# Antibody variants against ribosomal RNA large subunit methyltransferase H

The target is ribosomal RNA large subunit methyltransferase H from Gammaproteobacteria.

Target sequence: MNINLFYISNNKSNSDHENKLLSRLKSPIKVSLIRIPVKKKFKSKLEQIEHEAKLLRAKIDFSKPFFCFDRRGRKFSTNEFSQFLIKLNMEASLIIGGAFGLSESLKNESNEIISLSDMEFSHEVFRIMVLEQLYRASCVINNHPYQQIEE

Starting antibody Fv: VH: QVQLVQSGGGVVQPRRSLRLSCAASGFTFSDYAMHWVRQAPGKGLEWVAVILASGSTTYYADSVKGRFTVSRDNSKNTLYLQMNSLRAEDTSVYYCARDGFLLEGKEIVNARLDTWGQGTLVTVSS VL: QPVLTQPPSASGSPGQRVTISCSGSSSNFGRNRVNWYQQLPGTAPKLLIYSDFLRPSGVPDRFSGSKSGTSASLAISGLQSEDEAVYYCAASDNSVGLPSVFGGGTKLTVL

Nothing here is measured in the laboratory: every structure and every effect on binding is a computational prediction.

1. The first variant is L:F53L, in CDR-L2. (H: and L: mark the antibody's heavy and light chains, each numbered sequentially, and target residues have no prefix.) L:Phe53 rests against Pro65, Leu88, Met90 and Asn111, a largely nonpolar patch. The variant scores above the starting design and becomes the running best. L:Leu53 only grazes Leu88 and Asn111, so added contact does not explain the gain. Leucine keeps the position hydrophobic while taking up less room, which may let the rest of the loop settle more comfortably.

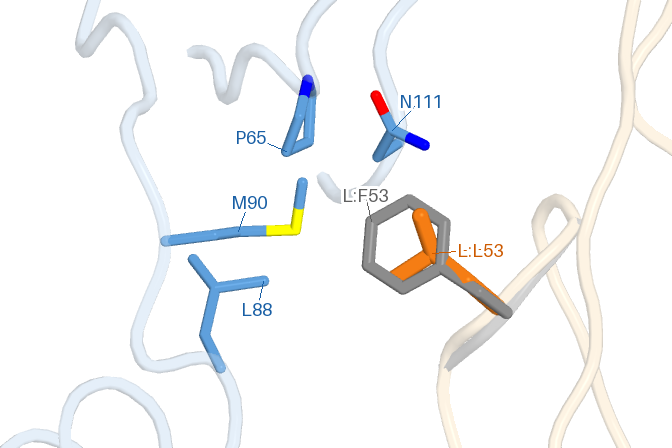
L:F53L beside target Pro65, Leu88, Met90 and Asn111, with the old side chain in gray, the new one in orange and target residues in blue. These views use one predicted model apiece and draw its polar contacts as dashes; some don't hold up in repeat predictions, and the text doesn't count them.

2. H:L102R changes a CDR-H3 leucine that lightly brushes Arg72 and Gly73 in a target loop. Predicted affinity is essentially unchanged, and the swap is not kept. The arginine lies near Lys75, another positive charge, and makes no steady favorable contact. It seems to give up little and gain little in this setting.

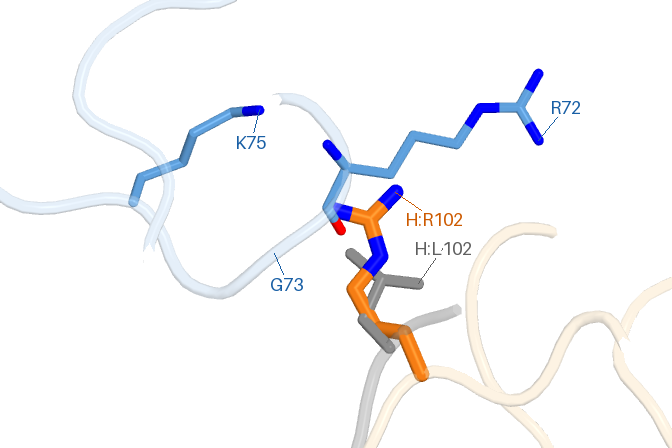
H:L102R with target Arg72, Gly73 and Lys75.

3. In H:R112V, the residue replaced is a CDR-H3 arginine that forms a salt bridge with Glu112, on a target strand. The swap is predicted to impair binding and is dropped. Valine has no lasting contact with the target, although L:Tyr50 packs against Glu112 in this model. A short, uncharged side chain has neither arginine's reach nor its ability to make polar bonds, which probably accounts for the loss.

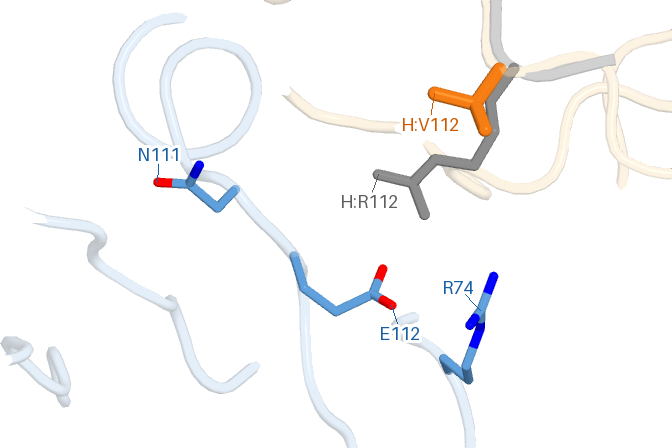
H:R112V with target Arg74, Asn111 and Glu112.

4. L:L54E places an acid in CDR-L2. In the running best, L:Leu54 packs against Phe84, on a target helix, and against Asn111. The variant scores far below the running best. No reliable bound arrangement emerges, so there are no new contacts to interpret. A plausible cause is that a carboxylate gives up favorable hydration when pressed against a phenyl ring and gets no opposite charge in return.

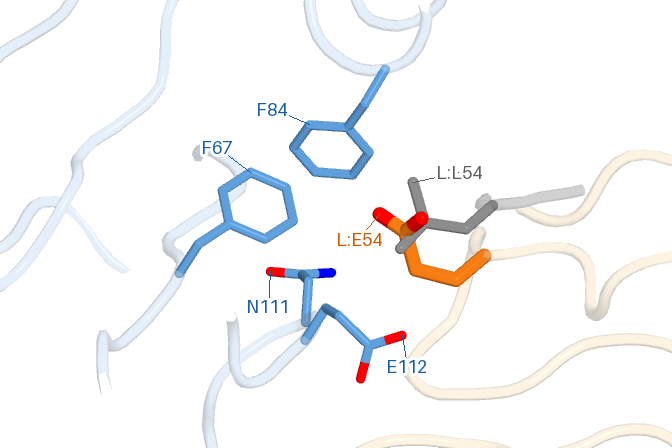
L:L54E with target Phe67, Phe84, Asn111 and Glu112.

5. H:G105K adds a long, positive side chain to CDR-H3, where the glycine makes only glancing contact with target Glu104. The variant scores about level with the running best, which stays as it is. The lysine forms no persistent contact, even with that acid in the neighborhood. It probably faces solvent, where a charge is tolerated but contributes little.

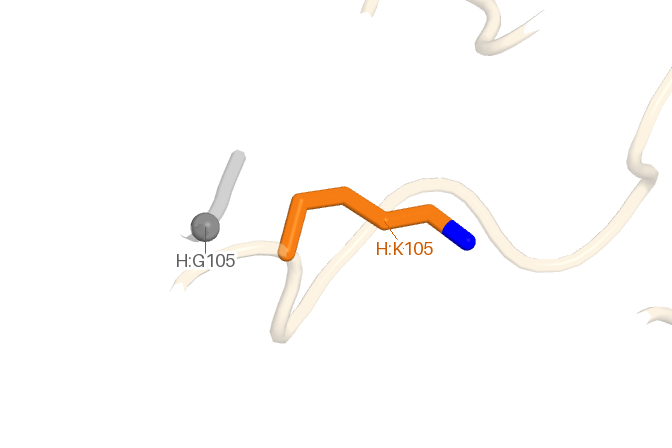
H:G105K, with the old binder laid onto the new pose and no target residue near enough to draw.

6. H:G100L replaces a glycine near the start of CDR-H3 that has no regular contact with the target. Predicted affinity increases greatly, and the new running best is L:F53L + H:G100L. The leucine does not engage the target either, but its neighbors do. H:Phe101 now packs against Glu112, H:Leu102 against Arg72 and H:Leu103 against Glu104. Glycine allows many backbone conformations, so leucine may work by steadying the loop in a shape that suits the target. The salt bridge from H:Arg112 to Glu112 disappears, which shows that this particular pairing is dispensable in the new arrangement.

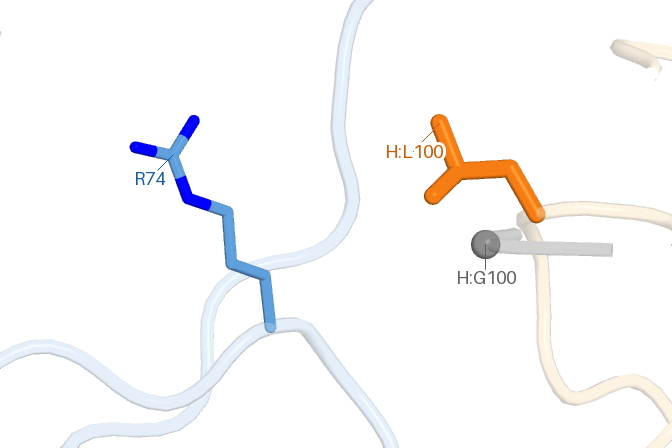
H:G100L with target Arg74.

7. H:L102E puts a negative charge on the position where leucine now packs against Arg72. The result is a much poorer predicted binder, and the swap is discarded. The glutamate hardly meets Arg72 and forms no salt bridge with it. H:Phe101 also loses its packing on Asn108 and Glu112, and H:Leu103 comes away from Glu104. The acid appears to unsettle this stretch of the loop. Opposite charges help only when the geometry lets them pair.

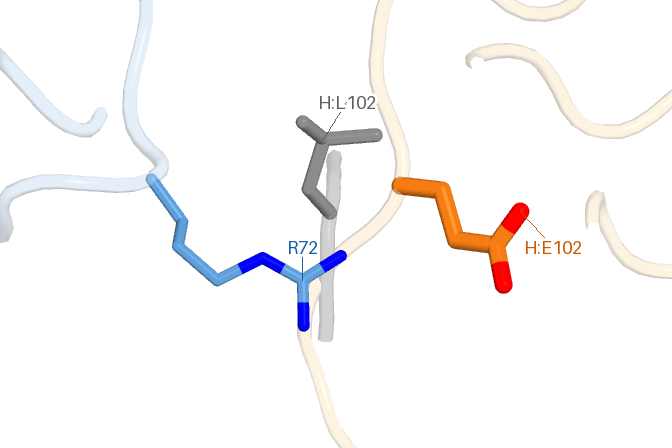
H:L102E with target Arg72.

8. L:S51R enlarges a CDR-L2 serine that sits snugly against Asn111, with hydrogen bonds involving the backbones of both residues. Predicted affinity decreases sharply, so serine stays. The variant cannot be placed on the target with confidence. Backbone hydrogen bonds require the two chains to approach closely, and arginine is probably too large to allow that here.

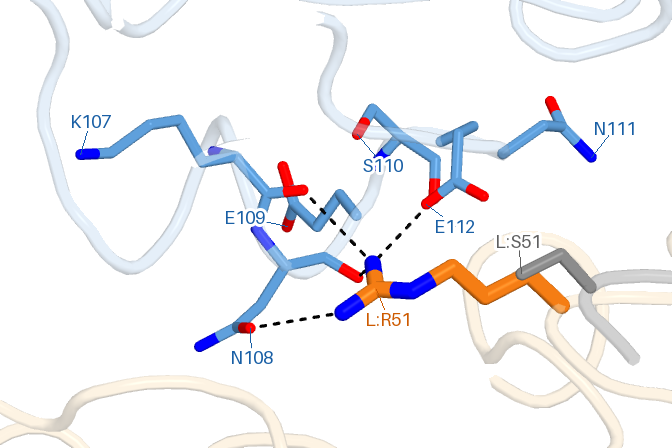
L:S51R with target Lys107, Asn108, Glu109, Ser110, Asn111 and Glu112.

9. L:Y50D alters a framework position just before CDR-L2. The tyrosine hydrogen-bonds to Arg74 and Glu112 and also packs against Glu112. The swap is predicted to impair binding severely and is not carried forward. The modelled pose is too uncertain to show contacts. Aspartate lacks the ring and the far-reaching hydroxyl, and it would bring a negative charge toward Glu112. Any of these could contribute.

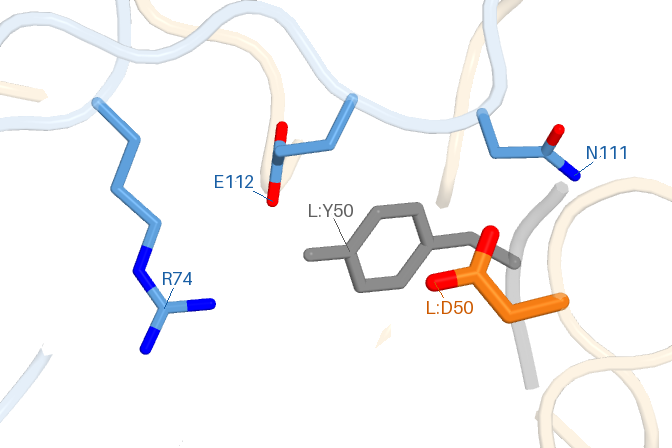
L:Y50D with target Arg74, Asn111 and Glu112.

10. L:D52T changes a CDR-L2 aspartate that is only in marginal contact with Asn111. This variant falls far below the running best in score and is set aside. Threonine makes no steady target contact, and the losses appear in the heavy chain. H:Leu103 stops packing on target Glu104, while the backbones of H:Glu104 and H:Asn110 lose hydrogen bonds to target Glu104 and Asn108, respectively. The aspartate's own contact cannot explain so large an effect. It may support the shape of CDR-L2, and through that the seating of the whole antibody.

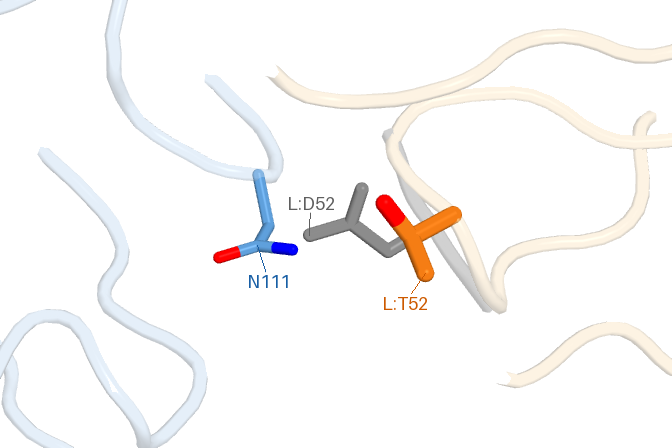
L:D52T with target Asn111.

11. H:L102R is tried again, now with H:Leu100 present and H:Leu102 packed against Arg72. The variant is a better predicted binder, and the running best becomes L:F53L + H:G100L + H:L102R. The arginine keeps the packing on Arg72 and adds hydrogen bonds to the backbone of Arg72 and Gly73, though H:Leu103 loses its packing on Glu104. Arginine can donate hydrogen bonds to backbone carbonyls, which neither leucine nor charged glutamate can do, and this may be why it suits a positively charged loop. The same swap was neutral in variant 2, so H:G100L seems to position it for these bonds.

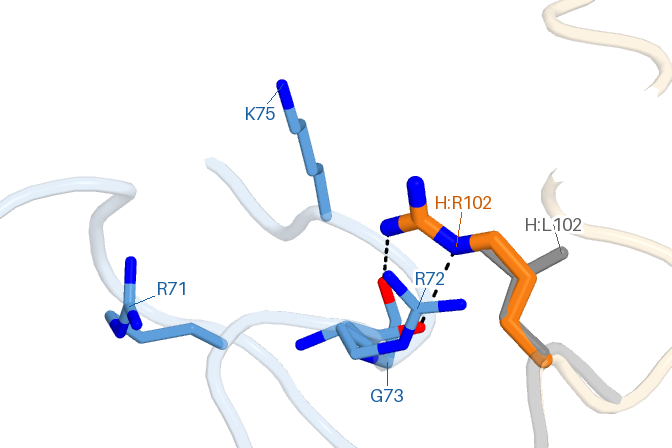
H:L102R with target Arg71, Arg72, Gly73 and Lys75.

12. L:L54I exchanges the leucine that contacts Phe84 and Asn111 for its isomer. Predicted affinity is about the same, and leucine is retained. Isoleucine preserves those contacts and also reaches Phe67, while L:Arg33 gains packing on Glu109. The additions bring no clear benefit, which suggests that either aliphatic side chain fills the space adequately.

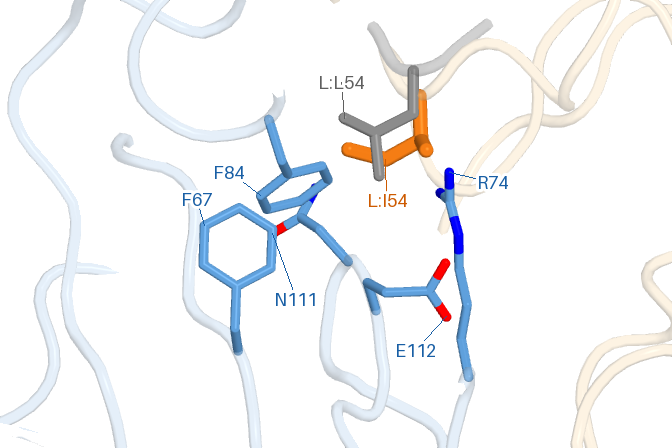
L:L54I with target Phe67, Arg74, Phe84, Asn111 and Glu112.

13. L:L54W puts a large aromatic ring in place of the same leucine, against Phe84 and Asn111. Predicted affinity is much lower, and the running best is unchanged. Tryptophan packs against Phe67, Phe84, Leu88 and Asn111, and H:Leu103 regains Glu104. These contacts look favorable and do not explain the decline. The ring may be too bulky to fit without strain, so touching more of the target need not mean fitting it better.

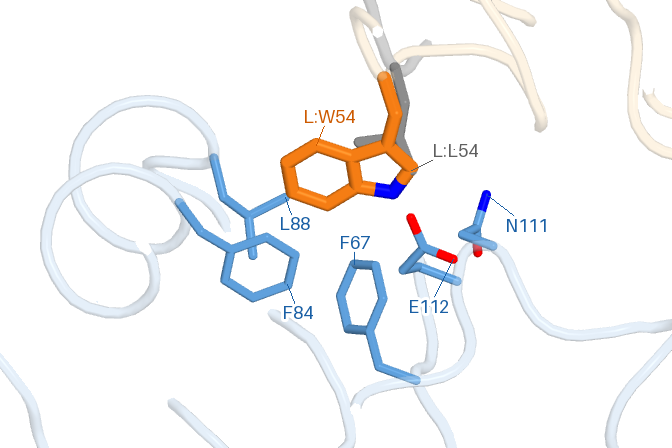
L:L54W with target Phe67, Phe84, Leu88, Asn111 and Glu112.

14. L:L54A shortens that leucine, with its packing on Phe84 and Asn111, to a methyl group. The variant scores far below the running best and is not adopted. Alanine loses Phe84 and only skims Asn111 and Glu112. The hydrogen bonds from L:Ser51 to the Asn111 backbone and from H:Arg102 to the Gly73 backbone also go. The backbone of L:Arg55 gains a bond to Arg74, but that arginine also comes near the like charge of Lys87. Taken together, the swaps at this position suggest that it needs a nonpolar side chain of about leucine's size to seat CDR-L2.

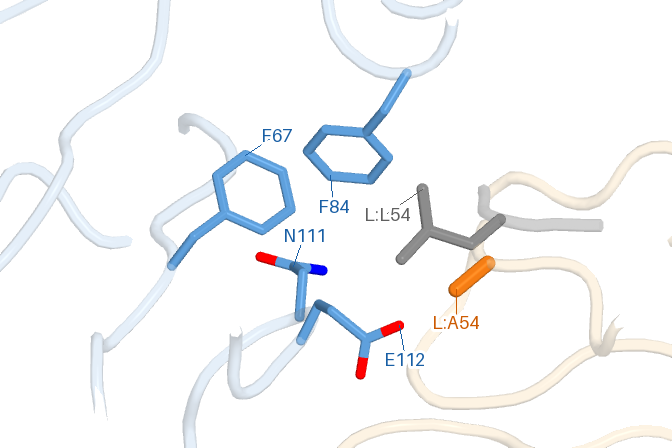
L:L54A with target Phe67, Phe84, Asn111 and Glu112.

The best design overall is L:F53L + H:G100L + H:L102R. Its predicted affinity is far higher than that of the starting design, and its interface is modelled with confidence.

Final sequence: VH: QVQLVQSGGGVVQPRRSLRLSCAASGFTFSDYAMHWVRQAPGKGLEWVAVILASGSTTYYADSVKGRFTVSRDNSKNTLYLQMNSLRAEDTSVYYCARDLFRLEGKEIVNARLDTWGQGTLVTVSS VL: QPVLTQPPSASGSPGQRVTISCSGSSSNFGRNRVNWYQQLPGTAPKLLIYSDLLRPSGVPDRFSGSKSGTSASLAISGLQSEDEAVYYCAASDNSVGLPSVFGGGTKLTVL

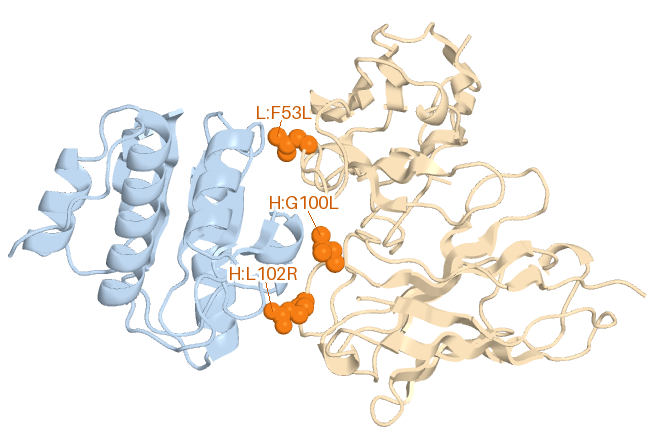
The whole final complex, with the target in pale blue, the antibody in pale orange and the side chains that differ from the start as orange spheres.

On the light chain, the predictions favor a close fit around target Asn111 and Glu112. That means keeping L:Tyr50 to pack on and hydrogen-bond with Glu112, the small L:Ser51 against Asn111, and L:Asp52 despite its slight direct contact. The nonpolar surface nearby suits medium-sized aliphatic residues: leucine at L:53 by Pro65, and leucine or isoleucine at L:54 against Phe84.

On the heavy chain, they favor leucine over glycine at H:100, apparently to shape CDR-H3, and with it arginine at H:102 to bond with the backbone of Arg72 and Gly73. H:Arg112, which in the final model bonds to the backbone of Asn108 and Ser110, is preferred to valine. H:Phe101 and H:Leu103 pack around Asn108, and H:Asp31 and H:Glu104 form salt bridges with Arg72, though no variant tests these residues.

The predictions disfavor the acids tried at L:50, L:54 and H:102, arginine's bulk at L:51, threonine at L:52, and a much larger or smaller side chain at L:54. Near the target's basic loop, the ability to reach its backbone appears to matter more at H:102 than carrying the opposite charge.